# Reading an antibody against an mRNA interferase, one replacement at a time

## What is the target, and where does the antibody sit?

The target is an mRNA interferase, an enzyme that cuts messenger RNA. The sequence modelled here may be one domain of it.

Target sequence: MSSKIFSKEGKTQSIPREGDIWLVKFEKLKEFSKPYRPCLVVSNDFQNEFDDKIVVVPTTTDDIEDIQPFEVFIENTPETGLDFPSKLLCNYPHTIYKKLRLADKQCLGIVSPEIMKKVKKALKIVLNLEN

The binder is an antibody Fv, made of a heavy-chain domain (VH) and a light-chain domain (VL).

Starting design: VH: QVQLQQSGAELVKPGASVKLSCKASGYIFTIHRMYWVKQRPGQGLEWIGEIFPVDGGTNFNEKFKSKATLTVDKSSSTAYMQLSSLTSEDSAVYYCTRGAGFAYWGQGTLVTVSA VL: DIQMTQSPASLSVSVGETVTITCRASENVSLFLAWYQQKQGKSPQLLVYAASKLADGVPSRFSGSGSGTQYSLKINSLQSEDFGSYYCQHYYKDTSTFGGGTKLEIK

Backbone model:
Amino acid sequence: MSSKIFSKEGKTQSIPREGDIWLVKFEKLKEFSKPYRPCLVVSNDFQNEFDDKIVVVPTTTDDIEDIQPFEVFIENTPETGLDFPSKLLCNYPHTIYKKLRLADKQCLGIVSPEIMKKVKKALKIVLNLEN
Amino acid sequence: QVQLQQSGAELVKPGASVKLSCKASGYIFTIHRMYWVKQRPGQGLEWIGEIFPVDGGTNFNEKFKSKATLTVDKSSSTAYMQLSSLTSEDSAVYYCTRGAGFAYWGQGTLVTVSA
Amino acid sequence: DIQMTQSPASLSVSVGETVTITCRASENVSLFLAWYQQKQGKSPQLLVYAASKLADGVPSRFSGSGSGTQYSLKINSLQSEDFGSYYCQHYYKDTSTFGGGTKLEIK
């Protein structure tokens, strides 16, 4: 158990849920130029609770005016908790260890059911899951 | 409610340093950027820089890179800005704000540099 | 750094008039542009974020528009409480710059 998870406030880390936006530590991964990046949890809630690993989709603030079919625009609102207008890179899902990569004890926020529906559609395209 | 409570006014002599504080409440301090802004009397707003509390990472306006030092104390949800080698040009109100595009500003701290 | 040129620097207008304030960025800042109102002796207050999104509680007579390098704040049917200073700010990438400001005086 990481001391960083418990030593600051004495609280246990919240269980990530499908549709949450969490700040994720990507330090030392060459495909990410920034060490921390908001990500959307897309794995199901049984995995999110009981596995050491979850699947996330990263955000970017680059080229947010140019949205591809496998990308989803999201706004910086109180609900999402994002600092910047962003897009979700659904063509770039990552499996991450919760204890290693989640940067804090709580999520930034959540996406709407409408956004999650768009994300699921984009993931079907990316992963060739239709038909 | 989100609140940013800044430290009180400072009267300091040229050449000294001063450390200003900004205590955050009502949101998760560690995962949101904090900006600092300068405003001289009768003048406009100048962005000084930002700090990301999760790792202490900073970005600065080049004009302020040697003037300002930004730090945080995550346990008290407090951001700090130290201004060094003060001159009369540093006399201003200094604001903290939770990043651009959000409506959360501190009340400002007046710094007066006087011989 | 990205420079922000804000105009006009000052403006004297009557209640009920329509005002437009402009900001030009030296580079494309996309949607990363905000507008603020500042009353004398007070902290700035957010009016518009993401170039065109109205902040909570801001009257609908305020609107933001623009893209790329050119942005505007429009105030329809000016009210007496709208006097003060107005600033644009870009927050594109890992830096930020404010415009020089516009002082709006009510006749």

Residues are numbered sequentially along each chain. The structures and outcomes here are all computed, not measured: each effect comes from comparing a model's interface scores for two predicted complexes. Whether any of these designs really binds is unknown.

What does the site look like? It is mixed. Target residues L23, Y36 and L108 lie in strands and offer greasy or aromatic surface. Around them, loops supply acidic residues (E65, E75, D83, D104), the basic K34, and a stretch running from N76 through P85 that includes P78, G81 and F84. In the starting design, VH covers the strands and the loop around D83, while VL reaches F84, P85, E75 and K34.

Each design below changes the parent, meaning the best design so far.

## 1. VH G99I

What happens when G99, in CDR-H3 of VH, is replaced by isoleucine?

G99I outperforms the parent in silico and becomes the new parent. The glycine has no steady contact with the target, whereas I99 packs against the target's D83 and F84. Nearby, VH F102 also picks up contacts with target residues T77, P78 and G81. A likely reason is that a greasy side chain gives F84 something to pack on where glycine offers nothing.

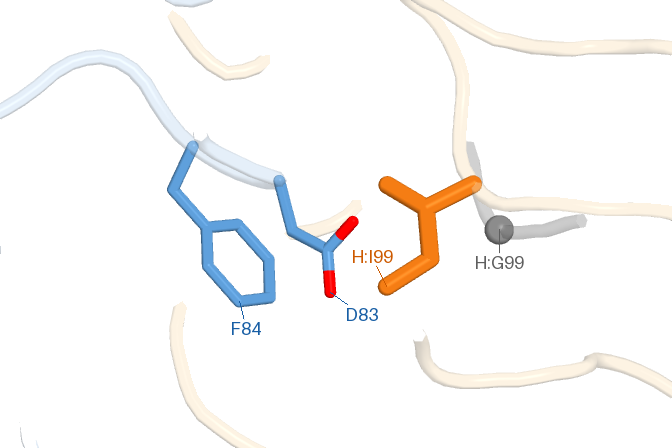
Close-up of VH G99I with target residues D83 and F84 (old side chain gray, new one orange, target residues blue). Each close-up shows one of several predicted models, with close polar atoms joined by dashes; the description keeps to bonds found in a majority of the models.

## 2. VH I31G and R33H

What if two CDR-H1 residues of VH change together, I31 to glycine and R33 to histidine?

The pair is predicted to bind better than the parent, and it is carried forward. I31 had packed on the target's L23, D104 and L108, and G31 makes only faint contact there. R33 had a salt bridge with the target's D83, a hydrogen bond to it from its own backbone, and packing on F84. H33 keeps the backbone bond and the packing, and replaces the salt bridge with a hydrogen bond. VH I28 now reaches L108, and VH H32 packs on D83. Perhaps losing the bulk at position 31 lets these neighbors settle closer, but the two replacements came together, so neither can be credited alone.

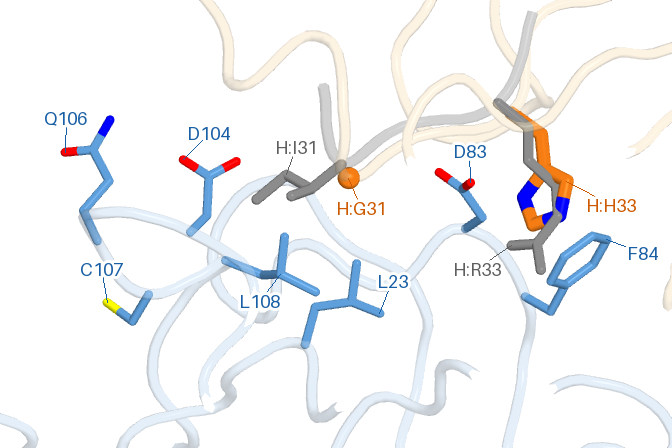
Close-up of VH I31G and R33H with target residues L23, D83, F84, D104, Q106, C107 and L108.

## 3. VH H32Y

H32, in CDR-H1 of VH, packs on the target's G81 and D83 and hydrogen-bonds to D83. Would tyrosine serve as well?

By the model, H32Y is less likely to bind, and the parent stays. Y32 still packs on G81 and D83 and adds L108, but its hydrogen bond now goes to the backbone of G81 instead of to D83. A backbone hydrogen bond from VH A100 to the target's N76 also disappears. The likeliest cost is the lost polar link to D83, an acidic residue that histidine suits well.

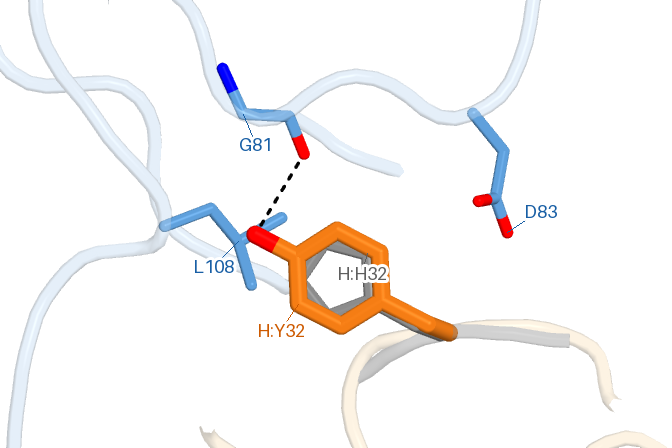
Close-up of VH H32Y with target residues G81, D83 and L108.

## 4. VH H33R

What does the interface make of arginine at VH position 33, in CDR-H1, in place of the current histidine?

It is computed to be neither favorable nor unfavorable, so the parent is kept. R33 restores the salt bridge with the target's D83, while the backbone hydrogen bond to D83 and the packing on F84 persist. VL L31 gains a contact with E65, and VH I28 loses one with L108. Both side chains can offer D83 a polar partner, which may be why they score alike. This also suggests that the gain from the earlier pair did not hinge on R33H, although I31G was never tried by itself.

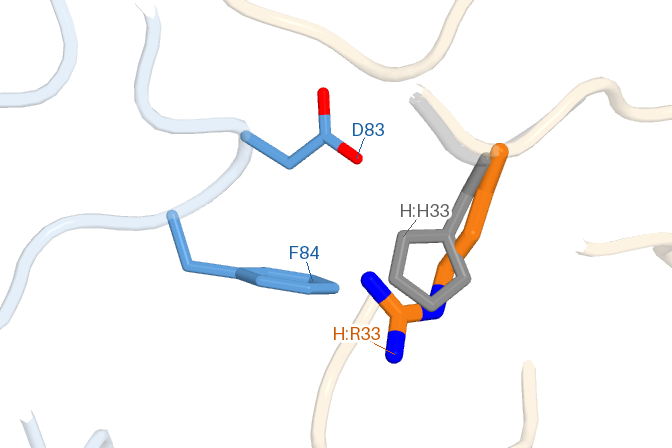
Close-up of VH H33R with target residues D83 and F84.

## 5. VH I99H

Does VH position 99, in CDR-H3, need a greasy side chain, or will histidine do?

I99H is predicted to be harmless but no improvement, and the parent remains. I99 packs on the target's D83 and F84; H99 only grazes D83, and the A100 backbone hydrogen bond to N76 is lost as well. The contacts alone would suggest a penalty, so they do not explain this result. Histidine's polarity may suit the acidic D83 well enough to compensate.

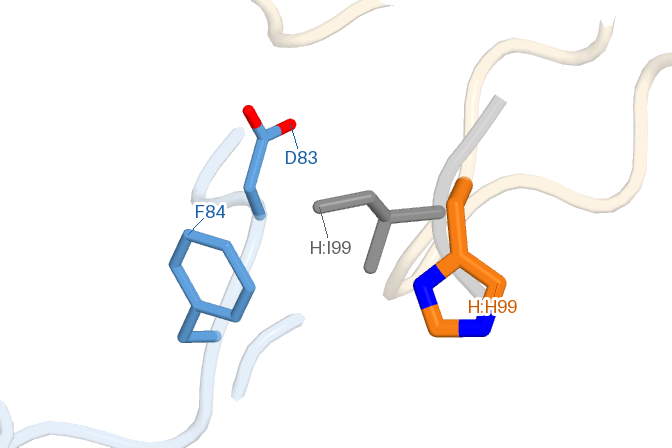
Close-up of VH I99H with target residues D83 and F84.

## 6. VH F102A

F102, in CDR-H3 of VH, lies over the target's P78, G81 and L82. What follows if this large aromatic is cut back to alanine?

F102A is computed to be favorable, and it becomes the parent. A102 keeps only the packing on P78, and the A100 backbone hydrogen bond to N76 goes too. In exchange, VL Y49, a framework residue, comes to rest on the target's T77. The direct contacts shrink, so they do not account for the gain; one possibility is that a smaller side chain relieves crowding and lets VL sit closer.

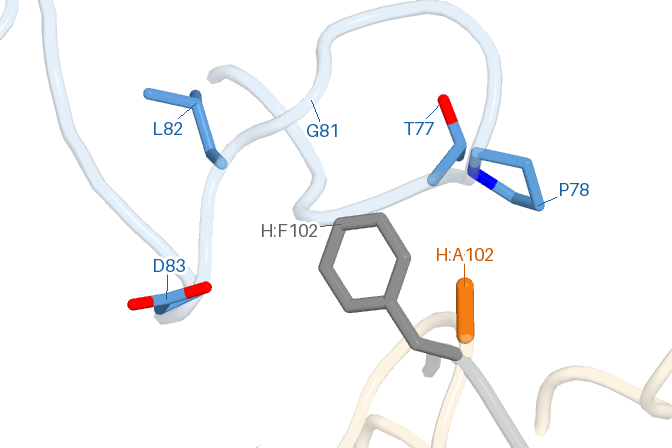
Close-up of VH F102A with target residues T77, P78, G81, L82 and D83.

## 7. VH I28K and F52I

Suppose VH I28, in CDR-H1, becomes lysine while F52, in CDR-H2, becomes isoleucine. How does the interface respond?

This design is predicted to bind much worse, and the parent stands. I28 packs on the target's D104, Q106 and L108; K28 touches Q106, C107 and L108 but no longer D104. F52 packs on L23, and I52 has no steady contact at all. The hydrogen bond from VH H33 to D83 and the VL Y49 contact with T77 vanish too. Losing an aromatic ring over greasy L23 is a plausible part of the harm, yet nothing here separates the two replacements.

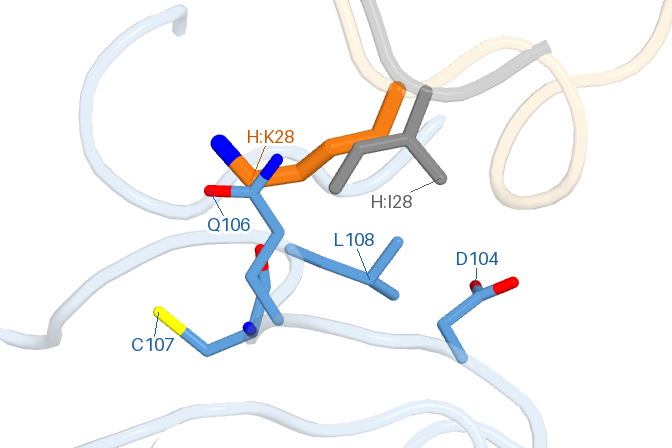
Close-up of VH I28K with target residues D104, Q106, C107 and L108.

## 8. VH G101D

G101, in CDR-H3 of VH, sits lightly against the target's N76 and P78. Is there room for an aspartate?

G101D underperforms in silico, so it is not kept. D101 packs on T77, but VL Y49 loses its own contact with that same residue. The new side chain may simply take Y49's place, and its negative charge is a doubtful fit for a site that already holds acidic E75 and D83.

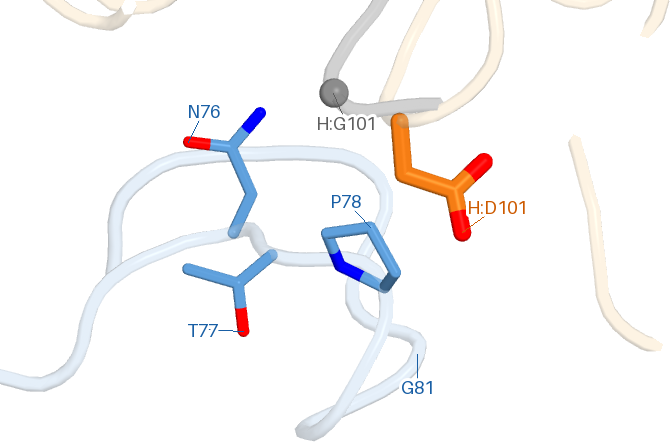
Close-up of VH G101D with target residues N76, T77, P78 and G81.

## 9. VH H33N

Arginine and histidine have both been tried at VH position 33, in CDR-H1. What about the shorter asparagine?

H33N is predicted to be strongly harmful, and the parent is unchanged. N33 keeps the hydrogen bond from its backbone to the target's D83, but loses the side-chain hydrogen bond to D83 and the packing on F84. VL Y49 also drops its contact with T77. Asparagine is polar but small, so it probably cannot serve D83 and F84 together as the two larger side chains do.

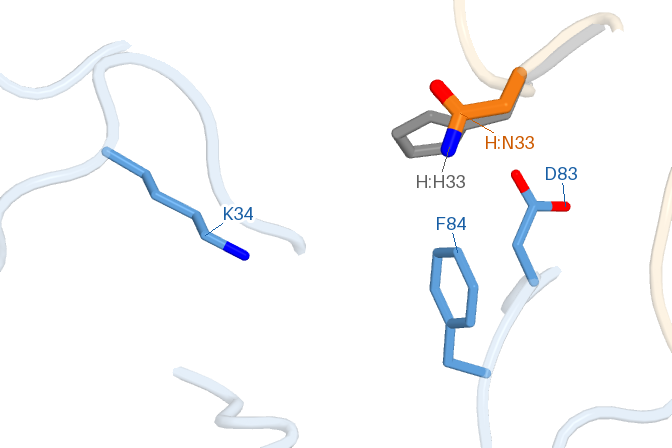
Close-up of VH H33N with target residues K34, D83 and F84.

## 10. VL Y91R

On the other chain, Y91 in CDR-L3 of VL packs on the target's F84. Can arginine stand in for it?

The model sees no real difference, and the parent is retained. R91 only brushes F84, while a backbone-to-backbone hydrogen bond appears between VH G101 and the target's N76. That new bond may offset the lost aromatic packing, and F84 still has other partners in VH H33, VH I99 and VL F32.

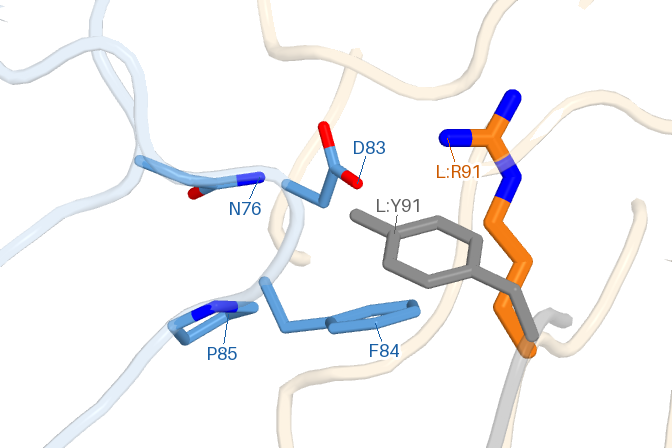
Close-up of VL Y91R with target residues N76, D83, F84 and P85.

## 11. VL D94N

D94, in CDR-L3 of VL, forms a salt bridge with the target's K34. What is that charge worth?

Very little, by this prediction: D94N scores level with the parent, which stays in place. N94 is uncharged, so the salt bridge is gone and only a faint contact with K34 is left. Perhaps the bridge lies far enough toward the edge of the interface for water to take its place.

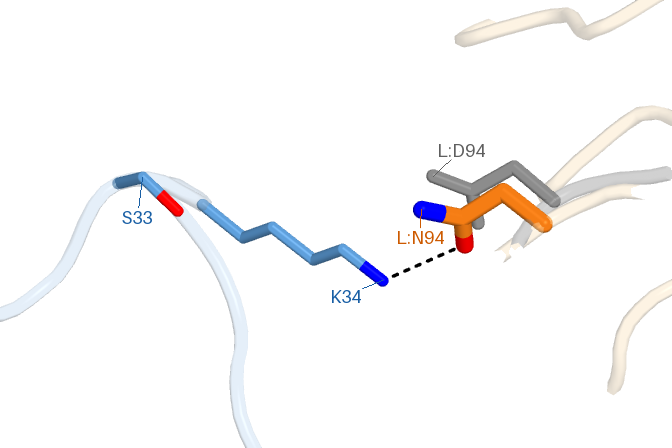
Close-up of VL D94N with target residues S33 and K34.

## 12. VH H32N and VL F32L

Here the two chains change at once: H32 in CDR-H1 of VH becomes asparagine, and F32 in CDR-L1 of VL becomes leucine. What does the pair do?

It is far less likely to bind, by the model, and is set aside. N32 still packs on the target's D83 but loses the hydrogen bond to it and the contact with G81. VL F32 spans T61, I64, F84 and P85, whereas L32 reaches only P85. Contacts from VH I28 to D104, VH H33 to F84 and VL Y49 to T77 are lost as well. Both new side chains are smaller and cover less of the target, but the harm cannot be divided between them.

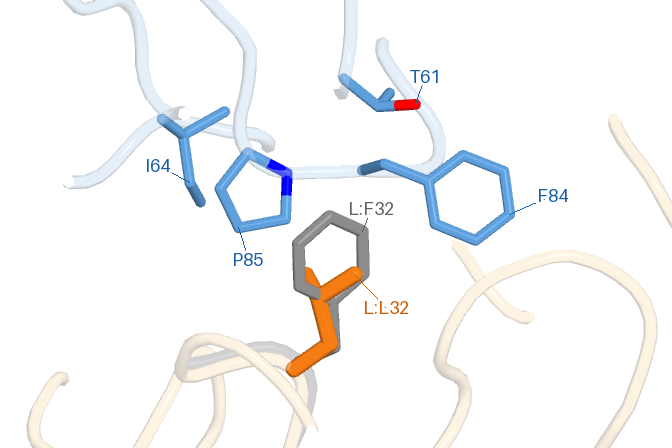
Close-up of VL F32L with target residues T61, I64, F84 and P85.

## 13. VL K53R

K53, in CDR-L2 of VL, pairs with the target's E75. Does it matter which basic residue does the job?

Apparently not: K53R is predicted to be harmless, without any gain, and the parent carries on. R53 packs on E75 and forms a salt bridge with it, just as K53 does. The positive charge is preserved, which fits the unchanged result.

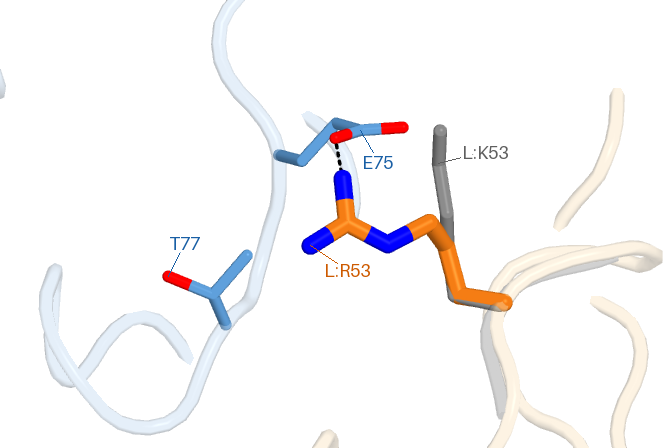
Close-up of VL K53R with target residues E75 and T77.

## 14. VH H32R and I99G

What if H32 in CDR-H1 of VH becomes arginine while I99 in CDR-H3 returns to glycine?

Together they are computed to be highly unfavorable, and the parent holds. H32 had packed on the target's G81 and D83 and hydrogen-bonded to D83, and I99 had packed on D83 and F84. In the new design, neither position is placed reliably enough to assign it any contact. A positive charge might be expected to suit D83, so charge alone seems not to be enough at position 32, though the paired change leaves the cause open.

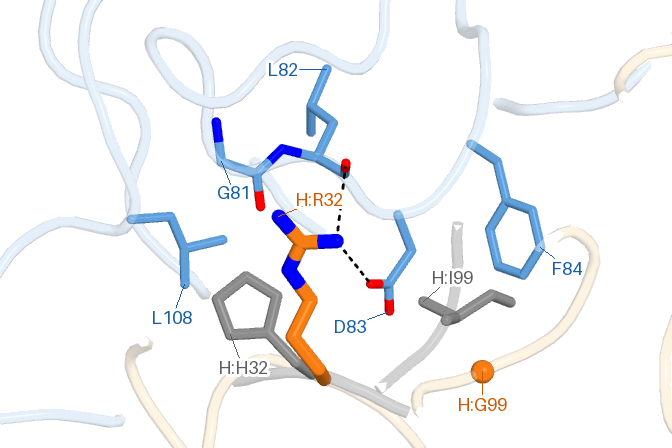
Close-up of VH H32R and I99G with target residues G81, L82, D83, F84 and L108.

## 15. VH V54I

V54, in CDR-H2 of VH, packs on the target's L23 and Y36. Does one more carbon help?

V54I leaves the predicted binding where it was, so the parent is not replaced. I54 packs on the same two residues. Both side chains are greasy and similar in shape, which fits a neutral outcome.

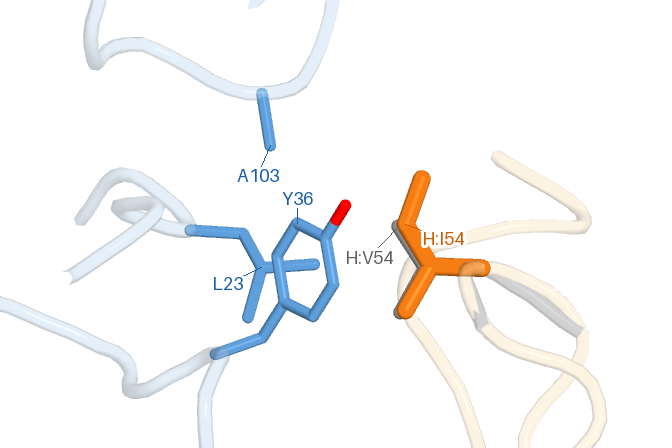
Close-up of VH V54I with target residues L23, Y36 and A103.

## 16. VH A102L and VL N28Y

Finally, can A102 in CDR-H3 of VH grow to leucine while N28 in CDR-L1 of VL becomes tyrosine?

The pair neither outperforms nor underperforms the parent in silico, and the parent is kept. L102 packs on the target's P78 and adds G81. Y28 hydrogen-bonds to E65, which N28 had only skimmed, and the VH A100 backbone hydrogen bond to N76 returns. These extra contacts bring no predicted benefit, and the contacts do not show why.

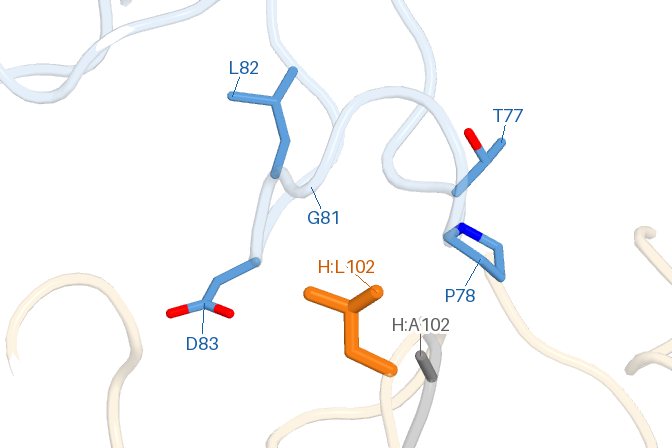
Close-up of VH A102L with target residues T77, P78, G81, L82 and D83.

## Which design comes out best?

The best is the parent that F102A produced. It differs from the starting design by four VH replacements, G99I, I31G, R33H and F102A, and is predicted to bind far better than that start.

Final design: VH: QVQLQQSGAELVKPGASVKLSCKASGYIFTGHHMYWVKQRPGQGLEWIGEIFPVDGGTNFNEKFKSKATLTVDKSSSTAYMQLSSLTSEDSAVYYCTRIAGAAYWGQGTLVTVSA VL: DIQMTQSPASLSVSVGETVTITCRASENVSLFLAWYQQKQGKSPQLLVYAASKLADGVPSRFSGSGSGTQYSLKINSLQSEDFGSYYCQHYYKDTSTFGGGTKLEIK

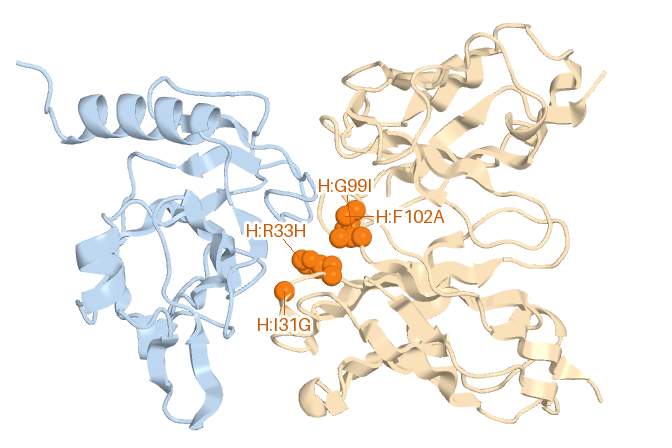
The whole final complex, with the target pale blue, the binder pale orange, and the side chains that differ from the start shown as orange spheres.

## What does this target want from a binder?

The predictions favor a VH-centered interface built around the target's D83 and F84. At VH 33 they favor a side chain that can both bond to D83 and pack on F84: histidine and arginine score alike, and asparagine falls far behind. At VH 32 histidine is the safest choice. Tyrosine is predicted to be worse, while asparagine and arginine appeared only in pairs that did badly.

In CDR-H3, isoleucine at 99 improves on glycine, and histidine matches it. Position 101 is best left as glycine rather than aspartate. At 102, alanine beats phenylalanine, and leucine, tested alongside a VL change, adds nothing.

The greasy strand surface favors keeping VH I28 and F52, though they were only changed together, and either valine or isoleucine at 54. Glycine at 31 belongs to the best design, but its own share of the gain is unproven.

VL looks more forgiving. Position 53 accepts either basic residue opposite E75, and 91 and 94 tolerate the changes tried. F32 covers much of the target and is worth keeping, with the caution that its replacement was never tested alone.

What to avoid, then, is shrinking the side chains that meet D83 and F84, adding negative charge at VH 101, and counting contacts as if each one guaranteed better predicted binding.